The target is a DUF2141 domain-containing protein from Vibrio.

Target sequence: MFRQGALLLATTVLFACNESTPVSNATHTLTLEVATSQTKGDVYVELYQGETSIETRWLNPDALRQPVVFSDIKQGEYAIVVYQDLDGNHELTMSGPIPQEPIGYSNNPRLMGPPSFALVSFAVTKDSTQKITLLDYRS

Starting minibinder sequence: QESVRMSFREQRRIWVKYYLRENGLDDLLAAFEKHEDEHMKFLEELEAKPFSEQMKLYIEKYRGQ

Co-folded model of the target and the binder:
């Protein structure tokens, strides 16, 4: 599969698969697949580059039957947070430190404390897919 | 359109306060609340460690302060 890079790539943008690309201008497609046991509740998706939020989306749960696609993603370190808003208030409801709604993070950690970027981050260096499973931390 | 989220830093802050209260460390909780930025920066440098170890080191550093 060929990937055409950013507008500023000079002579290297046209190389075949598995070619190295210049770091600063190459972009990739990041695909997110979300697994949840809940059939209701709008889904909040937030993409971080480093600790900076760069994109948010609200999706109805039926949209999760298809992957969520982020286009024009530059090489870098990213994290994804997903939660399902079961009561429709557009807030992540908490009881102390425990989320009261299904939530998932990139790398699918079993959290024994707060999430951290180091724990949930992944590198984007080519087109790739992240699979996130929402968990119920209330139990 | 504004996102409704709880940042990584805010989630850590909630966990720290919860941990201190549940372990009966009310004096240290008060110190944490008074000096949150300094104490959070100390803990953030330890984020690669398990949270229980982060809290052990935090308690060792700031108990009696």
């Amino acid at each position: 599969m060929f990937r055409q890079g950013a507008l500023l790539l000079a002579t290297t943008v046209l190389f075949a698969c598995n070619e190295s690309t210049p770091v600063s201008n190459a972009t990739h497609t990041l695909t997110l697949e979300v697994a949840t046991s809940q059939t209701k509740g709008d889904v909040y998706v937030e993409l971080y580059q480093g600790e900076t939020s760069i994109e948010t989306r609200w999706l109805n749960p039926d949209a999760l039957r298809q992957p969520v696609v982020f286009s024009d993603i530059k090489q870098g370190e990213y994290a994804i947070v997903v939660y399902q808003d079961l009561d429709g208030n557009h807030e992540l409801t908490m009881s102390g430190p425990i989320p009261q709604e299904p939530i998932g993070y990139s790398n699918n950690p079993r959290l024994m404390g707060p999430p951290s970027f180091a724990l949930v981050s992944f590198a984007v260096t080519k087109d790739s897919t992240q699979k996130i499973t929402l968990l119920d931390y209330r139990s | 359109q504004e996102s409704v989220r709880m940042s990584f830093r805010e989630q850590r802050r909630i966990w720290v306060k919860y941990y201190l209260r549940e372990n009966g460390l009310d004096d240290l909780l008060a110190a944490f609340e008074k000096h949150e930025d300094e104490h959070m920066k100390f803990l953030e440098e330890l984020e690669a460690k398990p949270f229980s170890e982060q809290m052990k080191l935090y308690i060792e550093k700031y108990r009696g302060q």

All structures and binding effects described here come from computation, not from measurement.

## Variant 1: Val4, Phe8 and Phe51

Three binder residues change: Val4 to Glu, Phe8 to Leu and Phe51 to Ala. In the starting design, our first baseline, the strand residue Val4 touches target His90 and Glu91. Phe8, in the first helix, sits against target Tyr48, Pro115, Ser116 and Val120, while Phe51, in the fourth, covers target Gly113 and Pro114.

Our calculations indicate that these changes strongly disfavor complex formation. No reliable pose emerges, and the blame cannot be divided among them.

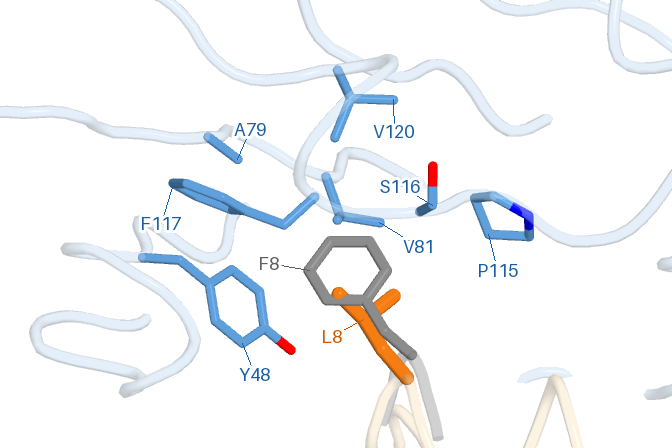
Phe8 to Leu, overlaid on the baseline pose near target Tyr48, Pro115 and Val120, with the old side chain gray, the new one orange and target residues blue. The close-ups each come from a single predicted structure, whose polar contacts are dashed; the discussion ignores those that don't recur across predictions.

## Variant 2: Phe8

Binder Phe8, whose ring lies among target Tyr48, Pro115, Ser116 and Val120, now changes to Leu alone.

All told, this variant is predicted to bind more weakly. Leu reaches target Val81, Tyr105 and Phe117 but leaves Ser116, and binder Val4, Arg5 and Phe51 each lose a contact. A branched side chain may fit this hydrophobic pocket less well than a flat ring.

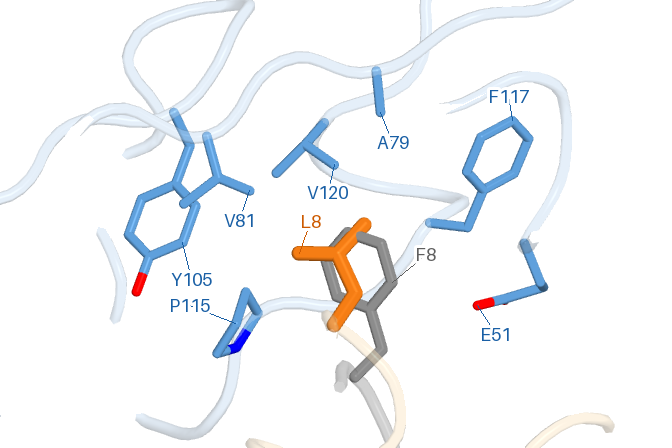
Phe8 to Leu, with target Val81, Tyr105, Pro115 and Phe117.

## Variant 3: Val4, Phe8 and Arg12

Binder Val4 changes to Glu, Phe8 to Met and Arg12 to Lys. Val4 neighbors target Glu91, Phe8 occupies its pocket, and Arg12, a helical turn further on, rests against target Pro114.

The result is likely a far poorer binder than the baseline, and it cannot be placed with confidence. Glu4 might repel target Glu91, but either helix change could also be responsible.

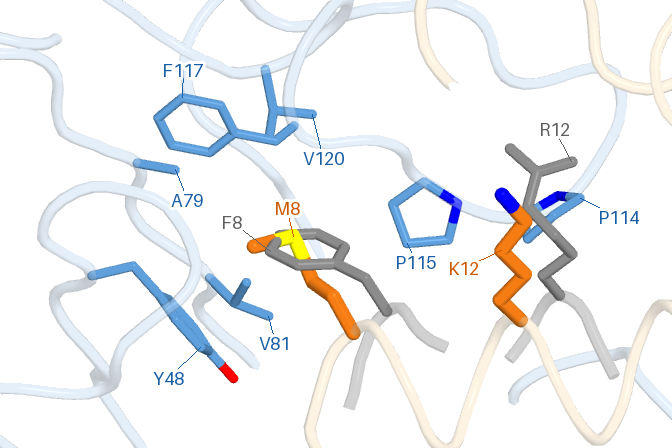
Phe8 to Met and Arg12 to Lys, with target Tyr48, Pro114, Pro115 and Val120.

## Variant 4: Met6

Binder Met6, in the loop between the strand and the first helix, touches target Met94. It changes to Pro.

The calculations indicate that this favors complex formation, and the variant becomes the baseline. Pro6 only grazes target Leu92, and binder Val4 and Arg5 lose target His90 and Glu46, respectively, so contacts do not explain the gain. Proline restricts the backbone and may hold the loop in a shape suited to binding.

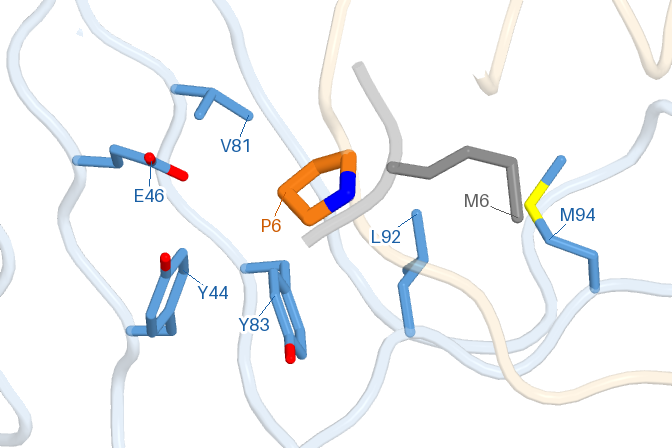
Met6 to Pro, with target Tyr44, Tyr83, Leu92 and Met94.

## Variant 5: Arg12

Binder Arg12, which lies against target Pro114, changes to Val.

Overall, the Val12 variant is expected to bind much more weakly, and its position on the target is uncertain. Arginine's long hydrocarbon stem can cover a proline ring. Valine may be too short for that, and it is also less comfortable in a helix.

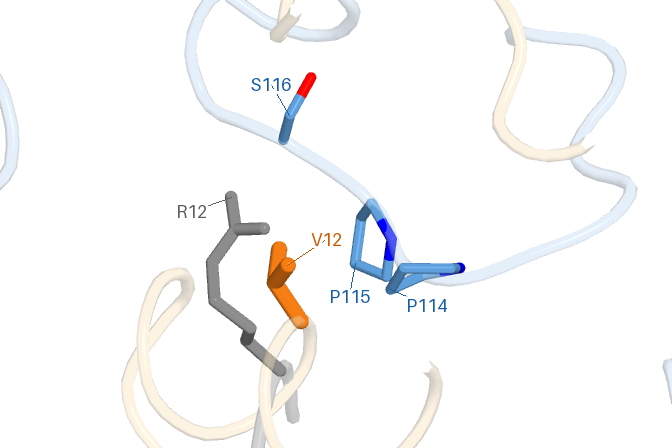
Arg12 to Val, with target Pro114, Pro115 and Ser116.

## Variant 6: Arg12 again

The same helical neighbor of target Pro114, binder Arg12, changes to Pro.

With Pro12, the design is likely a far poorer binder than the baseline, with no dependable pose. Proline cannot donate a backbone hydrogen bond, so the residue that suits the loop at position 6 probably distorts the helix here.

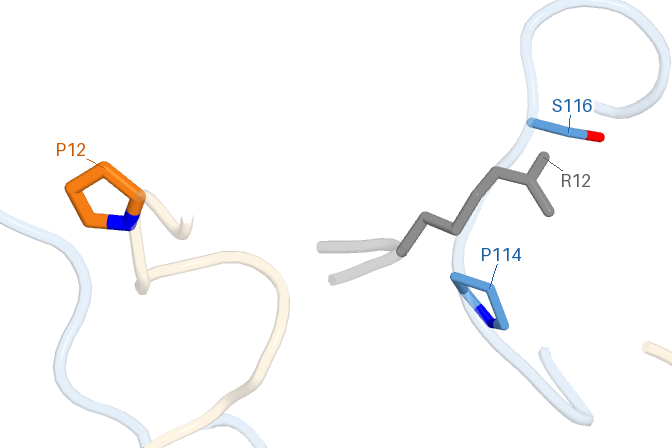
Arg12 to Pro, overlaid on the baseline pose beside target Pro114 and Ser116.

## Variant 7: Gln11

Binder Gln11, in the first helix, contacts target Pro115. It changes to Trp.

Our calculations indicate that Trp11 disfavors complex formation. It keeps Pro115 and adds target Leu92, Met94, Pro99 and Ile103, but binder Arg12 loses target Pro114. The bulky ring may nudge the helix out of place, a reminder that more contacts need not mean a better fit.

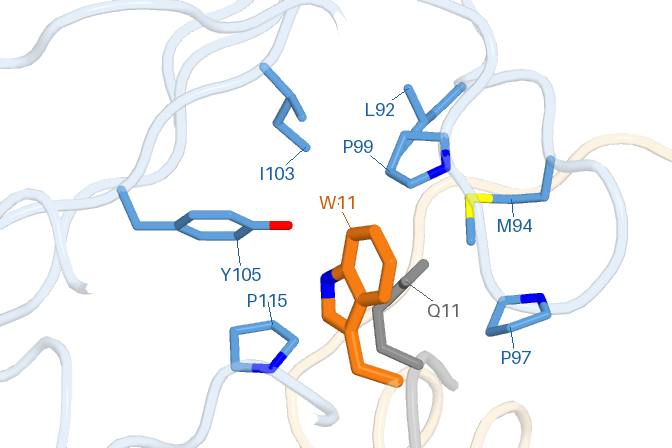
Gln11 to Trp, with target Leu92, Met94, Ile103 and Pro115.

## Variant 8: Pro6, Trp15 and Glu47

Binder Pro6 changes to His, Trp15 to Leu and Glu47 to Asp. Pro6 brushes target Leu92, and Trp15, in the first helix, spans target Pro97, Gly113 and Pro114. The loop residue Glu47 touches target Ser116 and Ala118, near the like-charged Glu51.

Taken together, the changes are predicted to weaken binding greatly, leaving no trustworthy pose. Losing the rigid proline or the broad tryptophan ring could each be costly, but neither is tested separately.

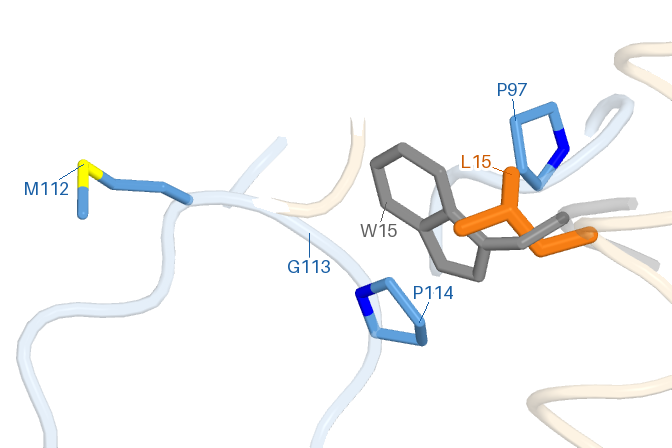
Trp15 to Leu, with target Pro97, Met112, Gly113 and Pro114.

## Variant 9: Phe8 in the Pro6 baseline

Binder Phe8, which now contacts target Tyr48, Glu51, Pro115, Ser116 and Val120, changes to Ile.

Ile8 likely makes a far poorer binder than the baseline, and the model finds no convincing placement. Isoleucine is hydrophobic, but it branches close to the backbone and probably cannot fill the ring's space.

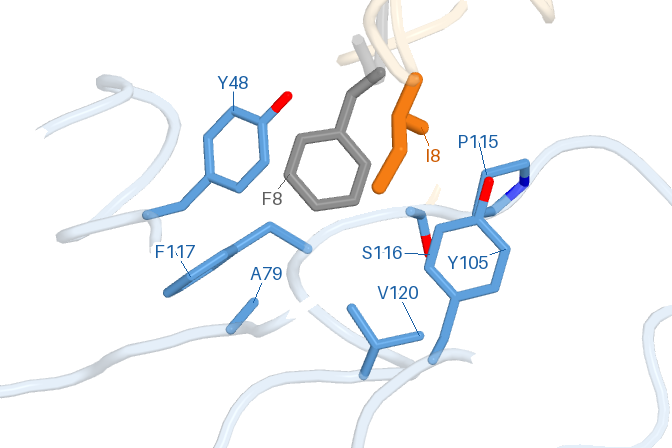
Phe8 to Ile, overlaid on the baseline pose near target Tyr48, Pro115 and Val120.

## Variant 10: Phe8 and leucine revisited

Binder Phe8, in the same pocket between target Tyr48 and Pro115, changes to Leu, this time with Pro6 present.

The calculations indicate that this strongly disfavors complex formation. Leu8 reaches target Val81 and Tyr105 and forms a backbone hydrogen bond to Tyr48, while binder Pro6 and Gln11 gain contacts. However, Leu8 loses target Glu51 and Ser116, and binder Phe51 loses Gly113. As in variant 2, the binder appears to shift without the ring.

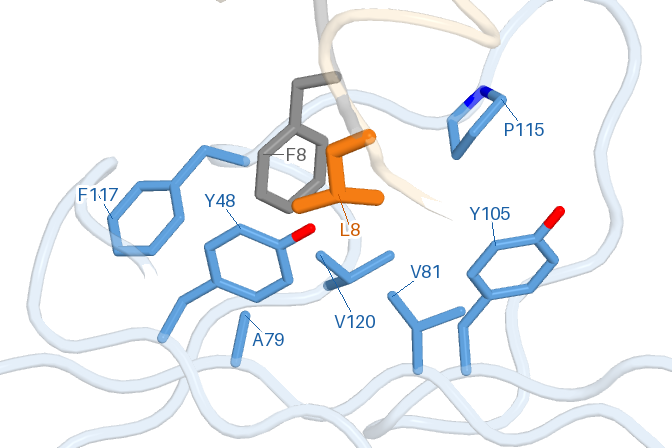
Phe8 to Leu, with target Tyr48, Val81, Tyr105 and Pro115.

## Variant 11: Phe8 and a hydroxyl

Binder Phe8 changes to Tyr, adding a hydroxyl to the ring that meets target Tyr48, Pro115 and Val120.

All told, the Tyr8 variant is predicted to bind far more weakly, with no reliable pose. Being aromatic is apparently not enough: the pocket may lack room or a hydrogen-bond partner for the hydroxyl.

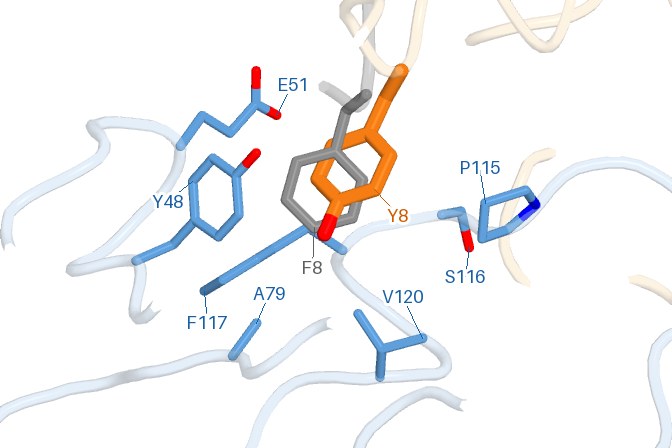
Phe8 to Tyr, with target Tyr48, Ala79, Phe117 and Val120.

## Variant 12: Glu47

Binder Glu47, beside target Ser116, Ala118 and the acidic Glu51, changes to Asp alone.

This variant is likely on par with the baseline, which stays in place. The shorter Asp keeps Ser116, leaves Ala118 and no longer sits close to Glu51, while binder Arg5 picks up target Tyr48. Small gains and losses may cancel, which also makes Asp47 an unlikely culprit in variant 8.

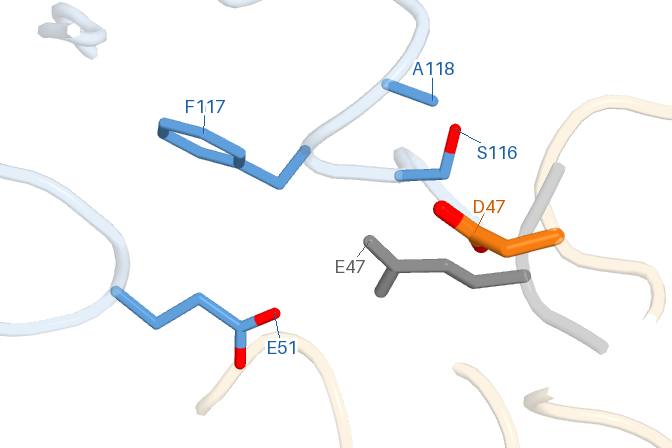
Glu47 to Asp, with target Glu51, Ser116 and Ala118.

## Variant 13: Ser3, Gln11 and Ile14

Binder Ser3 changes to Lys, Gln11 to Met and Ile14 to Val. Ser3, on the strand, skims target Glu91 and Leu92. In the first helix, Gln11 touches target Pro115 and Ile14 touches Pro97.

Our calculations indicate that the trio favors complex formation, and all three carry forward. Lys3 lies against target Glu91, Met11 bridges Met94 and Pro115, and Val14 makes only light contact around Pro97. Binder Gln1 and Val4 gain contacts with target Thr93 and Leu92, and the Pro6 backbone hydrogen-bonds to target Tyr105.

Lysine may complement the nearby negative charge, and flexible methionine may fit where tryptophan was too bulky, but no single change can be credited.

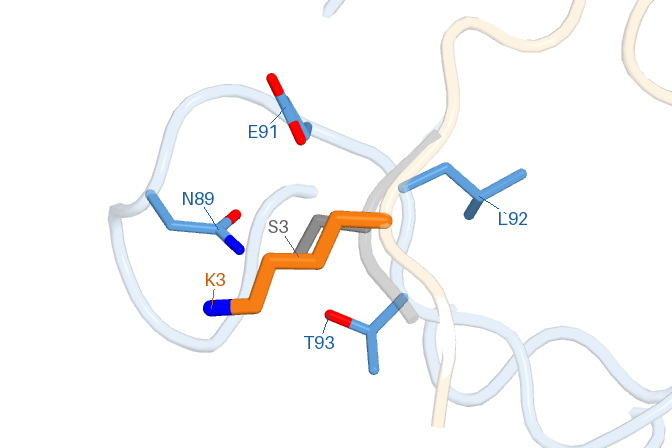
Ser3 to Lys, with target Asn89, Glu91 and Thr93.

## Variant 14: Val4

Binder Val4 rests against target Leu92 and shares a backbone hydrogen bond with it. It changes to Ile.

Overall, the Ile4 variant is expected to bind about as well as the baseline and is not adopted. The backbone bond survives, the side chain turns to target Met94, and binder Gln1 also reaches Met94, but Pro6 loses its bond to target Tyr105. Both Val and Ile suit strands, which may explain the even trade.

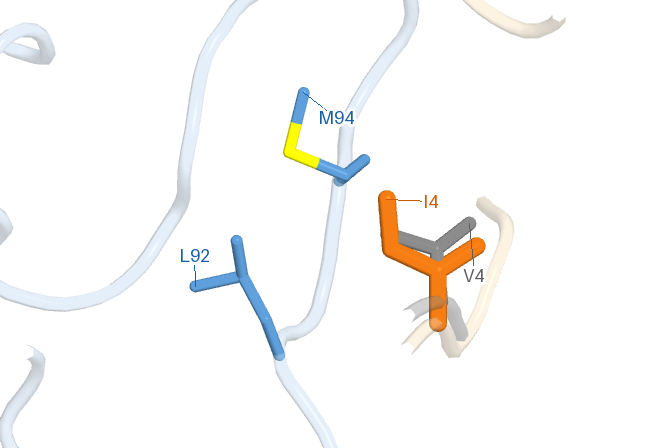
Val4 to Ile, with target Leu92 and Met94.

## Variant 15: Glu2, Lys3 and Phe51

Binder Glu2 and Lys3 both change to Tyr, and Phe51 to Met. Glu2 pairs backbone to backbone with target Met94, Lys3 meets target Glu91, and Phe51 covers target Gly113 and Pro114.

The combination is likely a poorer binder than the baseline. Tyr2 keeps the pairing and spreads over target Met94 to Gly96, hydrogen-bonding to the latter, while Tyr3 adds Asn89 and Thr93. However, Met51 holds only Pro114, binder Pro6 loses target Tyr44 and Tyr105, and Trp15 loses target Met112. These losses, or the missing charge at position 3, may outweigh the new contacts.

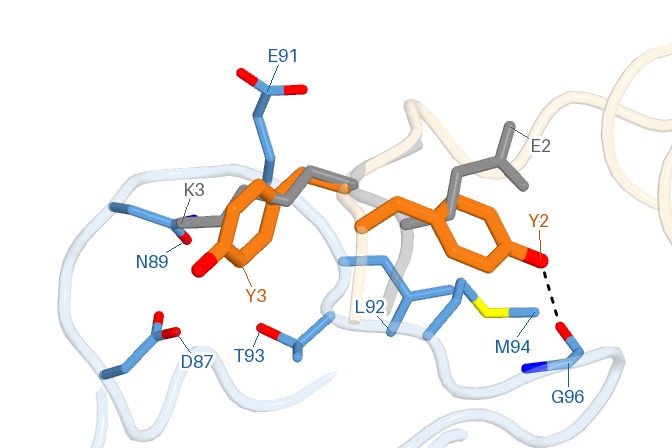
Glu2 to Tyr and Lys3 to Tyr, with target Asn89, Glu91, Met94 and Gly96.

## Variant 16: Glu2, Phe8 and Glu47

Binder Glu2, Phe8 and Glu47 each change to Ala. Glu2 pairs with target Met94, Phe8 fills its pocket, now including target Phe117, and Glu47 touches target Ser116 near Glu51.

The calculations indicate that these changes strongly disfavor complex formation. Ala2 preserves the backbone bond and Ala47 just grazes Ser116, while Ala8 retains only Pro115 and Ser116. Given the earlier changes at position 8, the emptied pocket is the likeliest cause, though it is not isolated here.

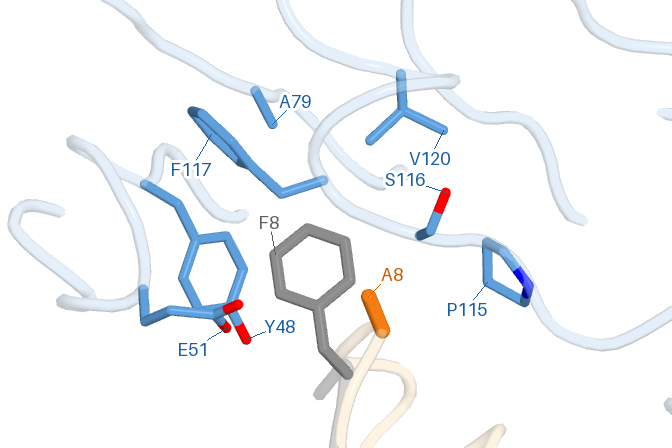
Phe8 to Ala, with target Tyr48, Pro115, Phe117 and Val120.

## Variant 17: Val4, Tyr18 and Glu45

Binder Val4 changes to Ile, Tyr18 to Asp and Glu45 to Lys. Val4 pairs with target Leu92, Tyr18 in the first helix touches target Gly96 and Pro97, and Glu45 in the third has no lasting target contact.

All told, this variant is predicted to bind more strongly, and it becomes the baseline. Ile4 keeps its backbone bond and touches both Leu92 and Met94, and binder Val14 also settles against Met94. Asp18 meets the same residues as Tyr did, and Lys45 still has no steady partner. Since Ile4 alone was neutral, the gain probably involves one or both of the other changes, although their contacts do not show how.

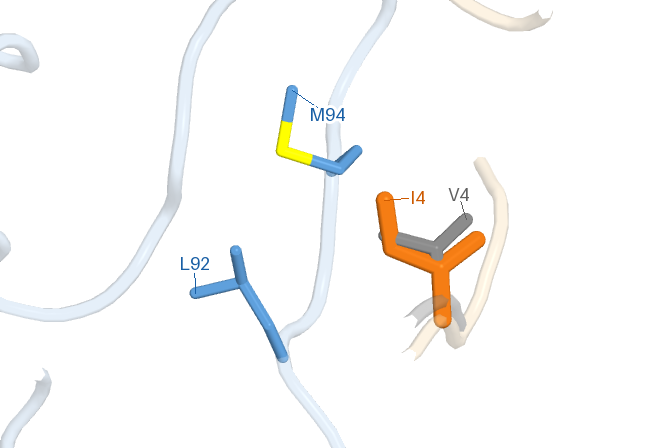
Val4 to Ile, with target Leu92 and Met94.

## The resulting design

Variant 17 is the best design overall, with a confidently modelled interface and much stronger predicted binding than the start. It carries Lys3, Ile4, Pro6, Met11, Val14, Asp18 and Lys45.

Final sequence: QEKIRPSFREMRRVWVKDYLRENGLDDLLAAFEKHEDEHMKFLEKLEAKPFSEQMKLYIEKYRGQ

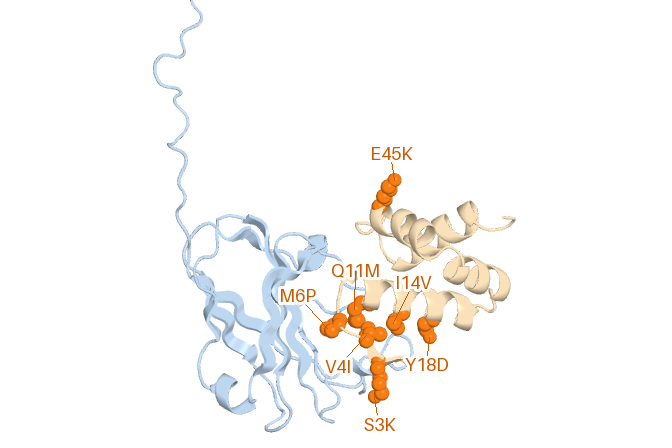
The final complex, with the target pale blue, the binder pale orange and side chains that differ from the start as orange spheres.

## What this target wants

The predictions favor Phe at binder position 8, in the pocket formed by target Tyr48, Pro115, Ser116, Phe117 and Val120. Leu, Ile and even Tyr all fare worse. Around target Pro114, they favor keeping the long Arg12 and the aromatic Trp15 and Phe51, although the last two were changed only in combinations.

The favored designs also pair the binder strand with the backbone of target Leu92 and Met94, using Val or Ile at position 4 and, more tentatively, Lys3 beside target Glu91. Pro suits the loop at position 6, where it ends up against target Tyr44, Val81, Tyr83 and Leu92. Met11 and Val14 supply modest hydrophobic side chains around target Met94. Position 18 does not seem to need a ring, and position 47 accepts Glu or Asp.

The predictions argue against replacing Phe8, placing Val or Pro at position 12, and adding bulk such as Trp11 that gains contacts while displacing existing ones.